# Antibody Fv design against 4a-hydroxytetrahydrobiopterin dehydratase

The target was 4a-hydroxytetrahydrobiopterin dehydratase from Synechococcales.

Target sequence: MEQTWTPRPKPEHPERLERRIEFADYGATRDFLERLNDLCEAESRYPDISFGRTYVNLTLRSETDADTVGAPDHAFAAAIDGLLADGGT

Starting Fv, numbered sequentially along each chain: VH: EVQLVQSGAEVKKPGASVKVSCKASGYTFTGYYHHWVRQAPGQGLEWIGGIDPKYGTTKYRRKFQGRVTMTADTSTSTVYMELSSLRSEDTAVYYCTRPKMPSPLFGFAYWGQGTLVTVSS VL: DVQVTQSPSSLSASVGDRVTITCRSSQSDESDDVVVLMSWYLHKPGKAPQLLIYGDDTRASGVPDRFSGSGSGTDFTLTISSLQPEDFATYYCLQESQLPSTFGQGTKVEIK

Predicted structure:
């Protein structure tokens, strides 16, 4: 997987991680969103999600008080990436 | 499991305000956008607005902008909708609802039982 | 804002009939990345609305397979393949791709 998370250090907001994921069709997109929902419930953590029929845009806002991305944010991003590898789509 | 329990029926006079509550349980409250939808007698469903309880971010239908305020109390897992300057046409059943997934949209799968608000002189 | 037009406003049908309800979205001035997706709801007097279909074509949990949805461009349909007595209700579409959300005006399905 060459798609990866992009840090977004912007003066007008806390640091965040962003990722866009492309899918072959809506079935794959929906299946990923369903698996993402299960992960979010298990972790009690939720990204900002926007999507279309063949793509998902994710934003992880820092969970730390320092407004910077840290180890917990990267760990959650890696867990999300794992859904792509485990699903085989 | 997922439950949305709304406050009881209200009777109001024109010009007053009403505040309806919706207590959530069975899920991580701050993980989901919450929406309000109403149905006036003889009318269809009407989306009023929504709130992201994690950040307090709101979006309202233009016709309600300036009269509606949505808030969330994360300590009690409760969302509120306040509608001011009530008119007789605001008589309706008001529903809170939650999407299936943590997106602000994506199928309103869970609904409160509804709260009848009657505006009469 | 995306406008949604639902048709017909009402219909009468017999048990066993195939019923089709349509919604058409207005085209938005939005970018190419914005795609309109529809969800469909059943609403009976005295009850909360019930989600039937989301994402144009995906049945919600517990919804019988006689309900199906499809969508292409700005045109979206809900089909009931064999109408049952319990399907007497008003049906609504909702565009679910962007806020503000917009319901169609509803289709009342009456059983002959």
């Amino acid at each position: 997987m060459e798609q990866t998370w992009t840090p977004r250090p912007k003066p007008e907001h806390p640091e965040r991680l962003e990722r866009r994921i492309e899918f072959a069709d809506y079935g794959a997109t929906r299946d990923f969103l369903e698996r993402l929902n299960d992960l979010c419930e298990a972790e009690s953590r939720y990204p900002d999600i926007s999507f279309g029929r063949t793509y998902v845009n994710l934003t992880l806002r820092s969970e730390t008080d320092a407004d910077t991305v840290g180890a917990p944010d990267h760990a959650f991003a890696a867990a999300i990436d794992g859904l792509l590898a485990d699903g085989g789509t | 499991e997922v439950q949305l329990v709304q406050s009881g029926a209200e009777v109001k006079k024109p010009g007053a305000s009403v505040k309806v509550s919706c207590k959530a349980s069975g899920y991580t409250f701050t993980g989901y956008y919450h929406h309000w939808v109403r149905q006036a007698p003889g009318q269809g469903l009407e989306w009023i607005g929504g709130i992201d309880p994690k950040y307090g971010t709101t979006k309202y239908r233009r016709k309600f902008q300036g009269r509606v305020t949505m808030t969330a109390d994360t300590s009690t897992s409760t969302v509120y909708m306040e509608l001011s300057s009530l008119r007789s046409e605001d008589t309706a059943v008001y529903y809170c609802t939650r999407p299936k997934m943590p997106s602000p949209l994506f199928g309103f799968a869970y609904w409160g039982q509804g709260t009848l608000v009657t505006v009469s002189s | 804002d995306v406008q949604v037009t639902q048709s017909p406003s009402s219909l009468s049908a017999s048990v066993g009939d195939r019923v089709t309800i349509t919604c058409r979205s207005s085209q938005s001035d939005e970018s190419d990345d914005v795609v309109v997706l529809m969800s469909w709801y059943l609403h009976k007097p005295g009850k909360a609305p019930q989600l039937l279909i989301y994402g144009d074509d995906t049945r919600a949990s517990g919804v019988p397979d006689r309900f199906s949805g499809s969508g292409s461009g700005t045109d979206f349909t809900l089909t009931i393949s064999s109408l049952q007595p319990e399907d007497f209700a008003t049906y609504y579409c909702l565009q679910e791709s962007q806020l503000p959300s917009t319901f169609g005006q509803g289709t009342k399905v009456e059983i002959k």

All structures and outcomes here were computed, and none was confirmed by experiment.

## The light-chain loops, CDR-H1 and CDR-H2

The first mutant had glutamate in place of light-chain Asp56 and serine in place of light-chain Thr58, both in CDR-L2. Its predicted affinity stood about level with that of the parent sequence, which was retained. Glutamate preserved the salt bridge to target Arg53. Serine gave up threonine's hydrogen bond and packing with target Arg30, apparently at little cost.

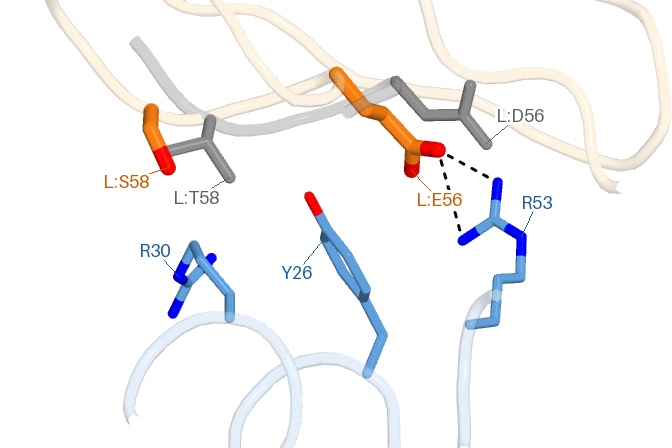
Glutamate and serine (orange) in place of light-chain Asp56 and Thr58 (gray), with target Tyr26, Arg30 and Arg53 in blue. Throughout, dashed lines are the polar contacts of just the one model drawn; the description keeps to bonds found in a majority of the models.

Leucine in place of heavy-chain Tyr55 (CDR-H2), with glycine in place of light-chain Tyr54 (framework), compromised predicted affinity. The heavy-chain tyrosine had rested against target Arg61, and the light-chain one had hydrogen-bonded to target Glu34. The mutant could not be placed reliably, and either loss may have mattered.

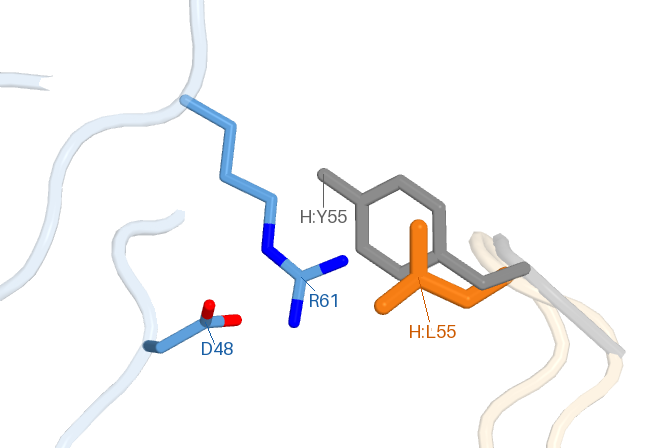
Leucine in place of heavy-chain Tyr55, laid onto the parent pose beside target Asp48 and Arg61.

With glycine in place of heavy-chain Ser103 (CDR-H3) and alanine in place of light-chain Gly55 (CDR-L2), the binder was expected to underperform the parent sequence. The serine had only grazed target Ile49 and Phe51, and the original glycine target Tyr26. These faint contacts did not explain the decline, and the new pose was uncertain.

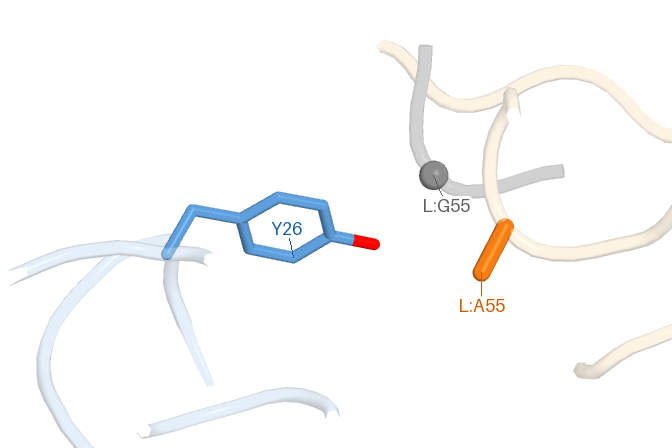
Alanine in place of light-chain Gly55, near target Tyr26.

In CDR-L1, phenylalanine went in place of light-chain Asp33 and aspartate in place of light-chain Leu37. Modelled affinity fell below that of the parent sequence. Light-chain Asp33 had brushed target Tyr55, while the leucine had lain against target Phe51 and Arg53. No dependable pose emerged, but a carboxylate would plausibly be a poor partner for the target's phenyl ring.

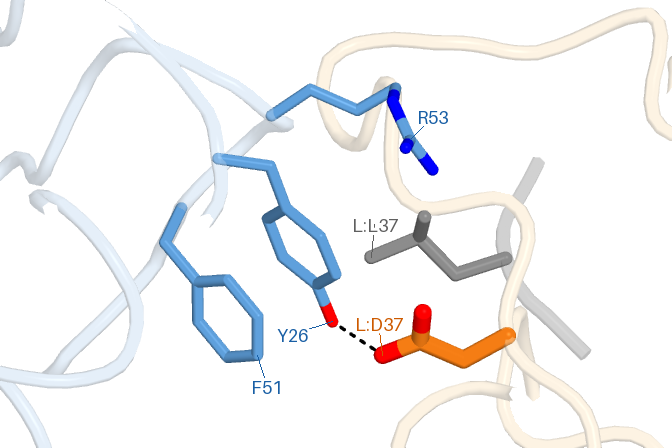
Aspartate in place of light-chain Leu37, with target Tyr26, Phe51 and Arg53.

Phenylalanine in place of heavy-chain Gly31 (CDR-H1) and glutamate in place of light-chain Thr58 together weakened predicted binding. The glycine had just reached target Tyr46, and the threonine had hydrogen-bonded to target Arg30. There may have been little room for a ring at the glycine's position, although the mutant's placement was too doubtful to tell.

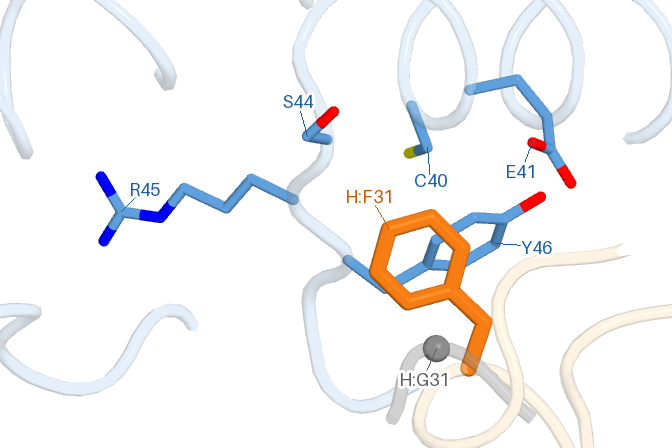
Phenylalanine in place of heavy-chain Gly31, near target Glu41, Ser44 and Tyr46.

Given glutamate in place of heavy-chain Lys54 (CDR-H2) and valine in place of light-chain Leu37, the binder was predicted to trail the parent sequence. Its new contacts were unresolved. Reversing the charge presumably broke the lysine's salt bridge to target Glu63, and the shorter valine may have covered less of target Phe51 and Arg53.

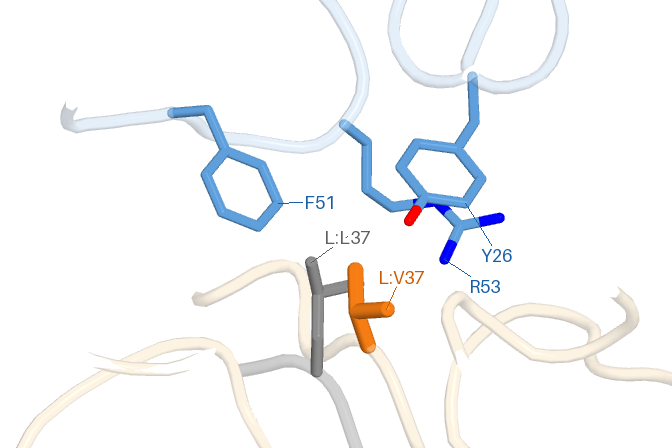
Valine in place of light-chain Leu37, with target Tyr26, Phe51 and Arg53.

The next mutant had histidine in place of heavy-chain Tyr33 (CDR-H1) and lysine in place of light-chain Gln98 (CDR-L3). Its computed affinity stood above that of the parent sequence, and both edits were carried forward. Neither position touched the target consistently before or after, so direct contacts did not account for the gain.

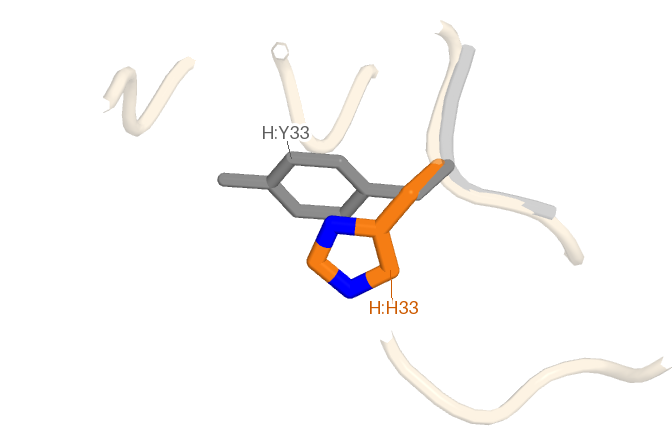
Histidine in place of heavy-chain Tyr33, with no target residue close enough to draw.

## CDR-H3 and the surrounding polar contacts

Threonine in place of heavy-chain Gly31 and glutamine in place of heavy-chain Met101 (CDR-H3) severely compromised predicted affinity. The glycine had made only glancing contact with target Tyr46, whereas the methionine had lain along a target helix at Leu33, Glu34 and Asn37. A polar amide may have suited that surface poorly, but the pose was unreliable and the edits were not tested separately.

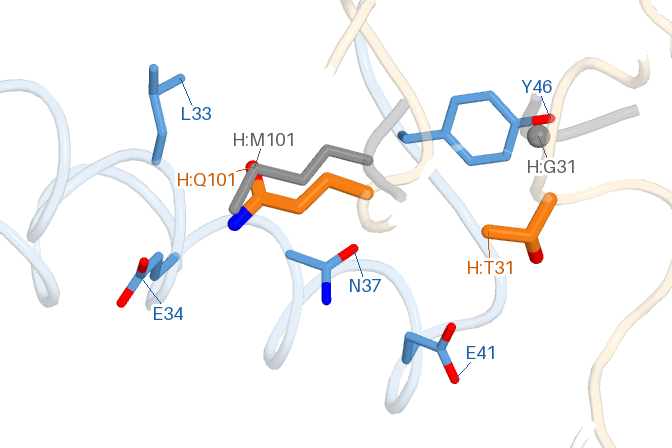
Glutamine and threonine in place of heavy-chain Met101 and Gly31, with target Leu33, Glu34, Asn37 and Tyr46.

Another mutant combined asparagine in place of heavy-chain Asp52 (CDR-H2) with leucine, valine and leucine in place of heavy-chain Met101, Ser103 and Phe106 (CDR-H3). It was expected to outbind the parent sequence, and it became the new parent.

Heavy-chain Leu101 kept methionine's helix contacts, and heavy-chain Leu106 still met target Phe51. Valine pressed against both target Ile49 and Phe51, where serine had by then packed only against the latter. Heavy-chain position 52 had no lasting contact either way. Elsewhere, heavy-chain Tyr32 gained a hydrogen bond to target Tyr46, and heavy-chain Lys54 a salt bridge to target Asp48. A better nonpolar fit may have settled the neighbouring loops, though no single edit could be credited.

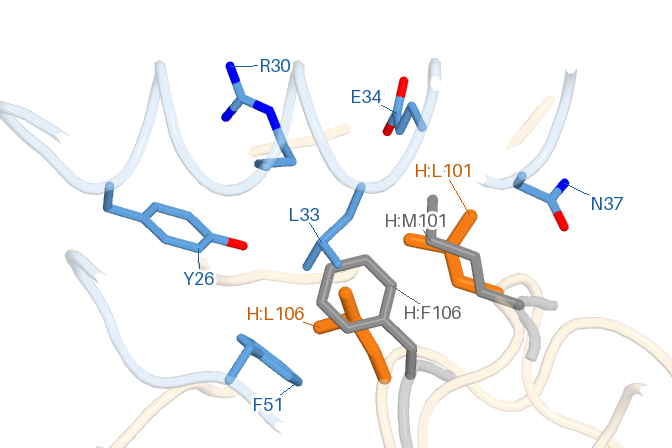
Leucines in place of heavy-chain Met101 and Phe106, with target Leu33, Glu34, Asn37 and Phe51.

With methionine back in place of heavy-chain Leu101 and alanine in place of heavy-chain Val103, predicted affinity stood far below that of the parent sequence. Both positions kept their target neighbours. However, heavy-chain Tyr32 lost its hydrogen bond to target Tyr46, and heavy-chain Lys54 lost its links to the target's Tyr46 backbone and Asp48. This suggested that side-chain shape in CDR-H3 helped to align polar contacts elsewhere.

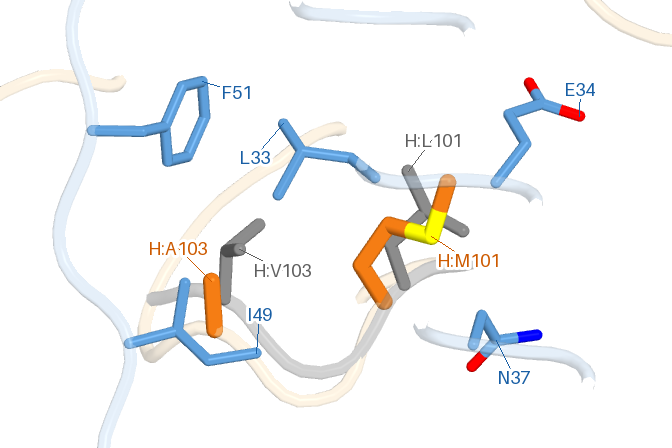
Methionine and alanine in place of heavy-chain Leu101 and Val103, with target Leu33, Asn37, Ile49 and Phe51.

Alanine, glutamate and glutamine went in place of heavy-chain Lys54, Pro102 and Leu106, along with glycine in place of light-chain Asp57. Modelled affinity dropped sharply, and no convincing pose remained. The lysine had bonded to the target's Tyr46 backbone and Asp48, and the aspartate had paired with target Arg30. The proline had nestled among target Asn37, Tyr46 and Ile49, and the leucine against target Phe51. Removing salt bridges while making CDR-H3 more polar probably disturbed several areas at once.

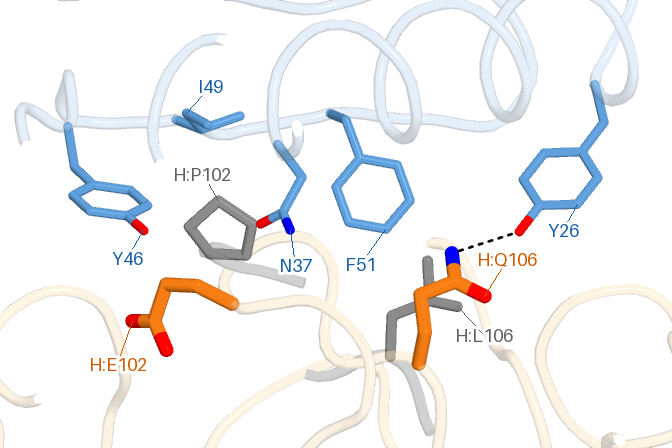
Glutamate and glutamine in place of heavy-chain Pro102 and Leu106, with target Asn37, Tyr46, Ile49 and Phe51.

## CDR-L2 and the heavy-chain loops

With threonine in place of light-chain Asp56 and glutamate in place of light-chain Thr58, the binder was expected to underperform the parent sequence by a wide margin. Glutamate formed a salt bridge to target Arg30, replacing a hydrogen bond and packing, but the neutral threonine lost the bridge to target Arg53. That arginine also lost its bond to the light-chain Val36 backbone, while heavy-chain Tyr32 and Lys54 lost bonds to target Tyr46 and Asp48, respectively. The new charge pair evidently did not compensate.

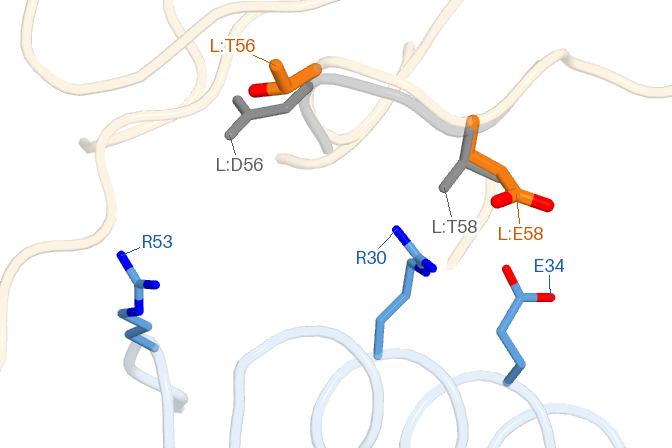
Threonine and glutamate in place of light-chain Asp56 and Thr58, with target Arg30, Glu34 and Arg53.

After serines went in place of heavy-chain Lys100 and Leu101, computed affinity lay far below that of the parent sequence. The lysine had merely skimmed target Asn37, but the leucine had covered target Leu33, Glu34 and Asn37. Serine was probably too small and polar to do likewise, though the mutant's pose was unresolved.

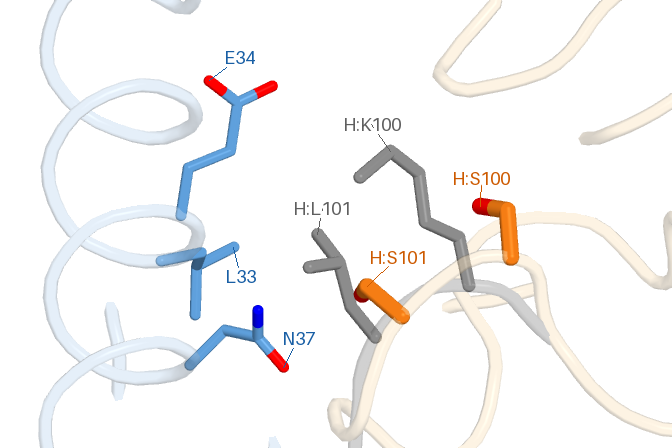
Serines in place of heavy-chain Lys100 and Leu101, beside target Leu33, Glu34 and Asn37.

Leucine in place of heavy-chain Tyr32 (CDR-H1), with methionine in place of heavy-chain Leu106, compromised predicted affinity. The new leucine still leaned on target Tyr46 but, lacking a hydroxyl, lost the hydrogen bonds to target Asn37, Glu41 and Tyr46. Heavy-chain Leu101 also slipped off target Asn37. Methionine reached target Tyr26 as well as Phe51, and heavy-chain Thr28 bonded to target Glu41, but these gains seemed insufficient.

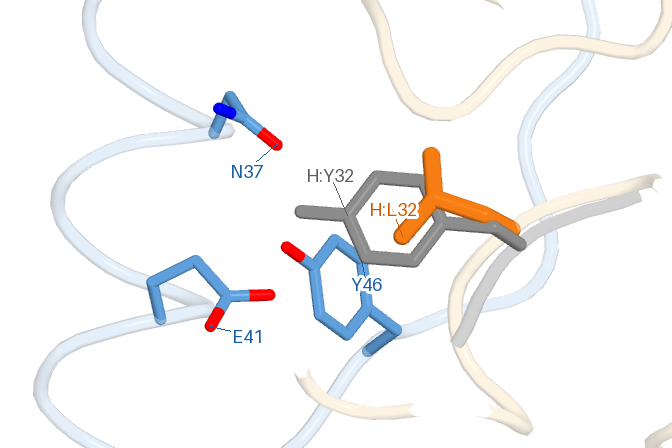
Leucine in place of heavy-chain Tyr32, with target Asn37, Glu41 and Tyr46.

With phenylalanine in place of light-chain Gly55 and leucine in place of light-chain Pro100 (CDR-L3), the binder was predicted to outbind the parent sequence, and both edits were kept. Where glycine had scarcely reached target Tyr26, phenylalanine lay against target Arg30 and Phe51 and made a backbone hydrogen bond to the arginine. Light-chain Tyr54 gained packing against target Glu34, while heavy-chain Leu106 left target Phe51 and light-chain Thr58 lost its bond to target Arg30. The ring plausibly filled unused space, although the CDR-L3 position, without steady contact before or after, could have contributed indirectly.

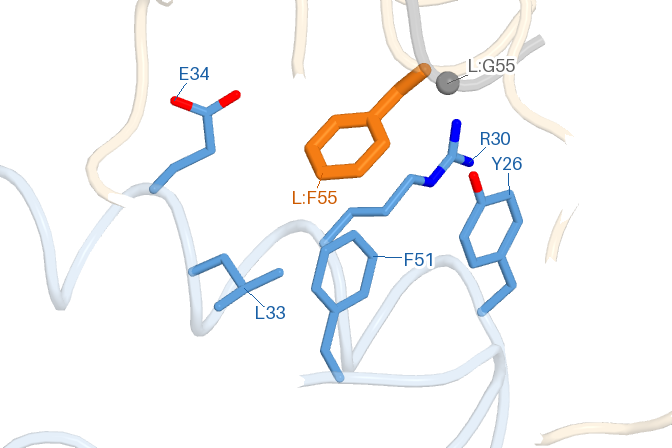
Phenylalanine in place of light-chain Gly55, with target Tyr26, Arg30, Glu34 and Phe51.

Arginine in place of heavy-chain Tyr55 and tryptophan in place of heavy-chain Val103 left modelled affinity far below that of the parent sequence. The tyrosine had hydrogen-bonded to target Asp48 and Arg61; arginine paired with the former but brought like charge near the latter. Tryptophan kept target Ile49 and exchanged target Phe51 for Leu33 and Leu36. Its bulk may have displaced the loops, since heavy-chain Pro102 left target Ile49 and heavy-chain Lys54 lost its bonds to target Tyr46 and Asp48.

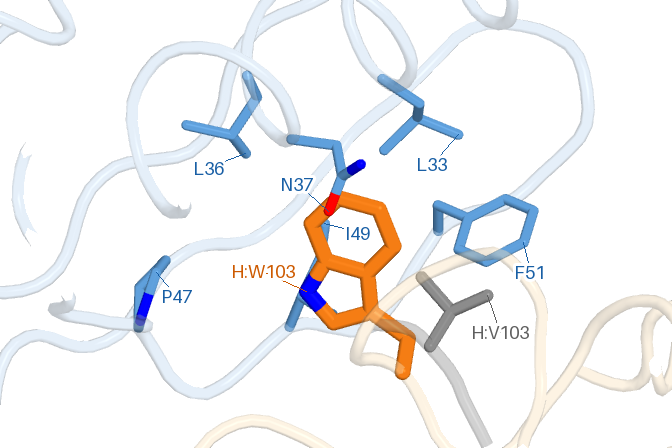
Tryptophan in place of heavy-chain Val103, with target Leu33, Leu36, Ile49 and Phe51.

## The whole interface

The best design carried the new residues His33, Asn52, Leu101, Val103 and Leu106 in the heavy chain, and Phe55, Lys98 and Leu100 in the light chain. Its predicted affinity stood far above that of the starting Fv, with moderate confidence in the modelled interface.

Final sequence: VH: EVQLVQSGAEVKKPGASVKVSCKASGYTFTGYHHHWVRQAPGQGLEWIGGINPKYGTTKYRRKFQGRVTMTADTSTSTVYMELSSLRSEDTAVYYCTRPKLPVPLLGFAYWGQGTLVTVSS VL: DVQVTQSPSSLSASVGDRVTITCRSSQSDESDDVVVLMSWYLHKPGKAPQLLIYFDDTRASGVPDRFSGSGSGTDFTLTISSLQPEDFATYYCLQESKLLSTFGQGTKVEIK

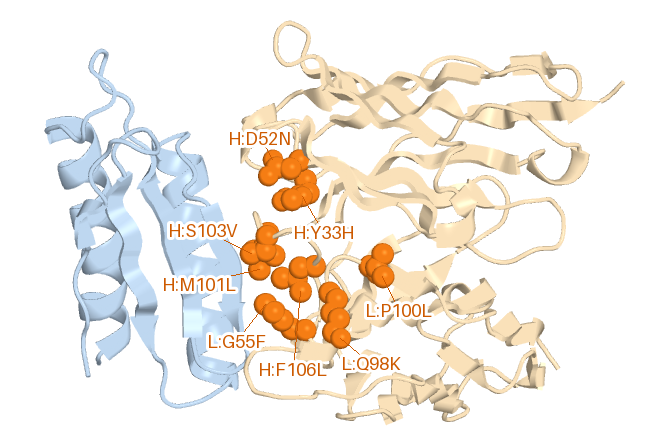
The final complex, with the target pale blue, the binder pale orange and side chains that differ from the start as orange spheres.

The predictions favored a nonpolar core of moderately sized side chains: heavy-chain Leu101 against the target helix, and heavy-chain Pro102 and Val103 across target Tyr46, Ile49 and Phe51. Light-chain Leu37 and an aromatic ring at light-chain position 55 added cover for target Phe51.

Around that core, they favored hydrogen-bonding tyrosines at heavy-chain positions 32 and 55 and light-chain position 54. Charges were complementary, with heavy-chain Lys54 and Lys100 facing target Asp48 and Glu34, light-chain Asp29 and an acid at light-chain position 56 facing target Arg53, and light-chain Asp57 facing target Arg30.

Because edits always came in groups, individual preferences remained inferences. Within that limit, the predictions favored avoiding polar residues in the core, very small or very bulky ones at heavy-chain position 103, larger ones at heavy-chain Gly31, and any loss of the charges paired with target Asp48 and Arg53.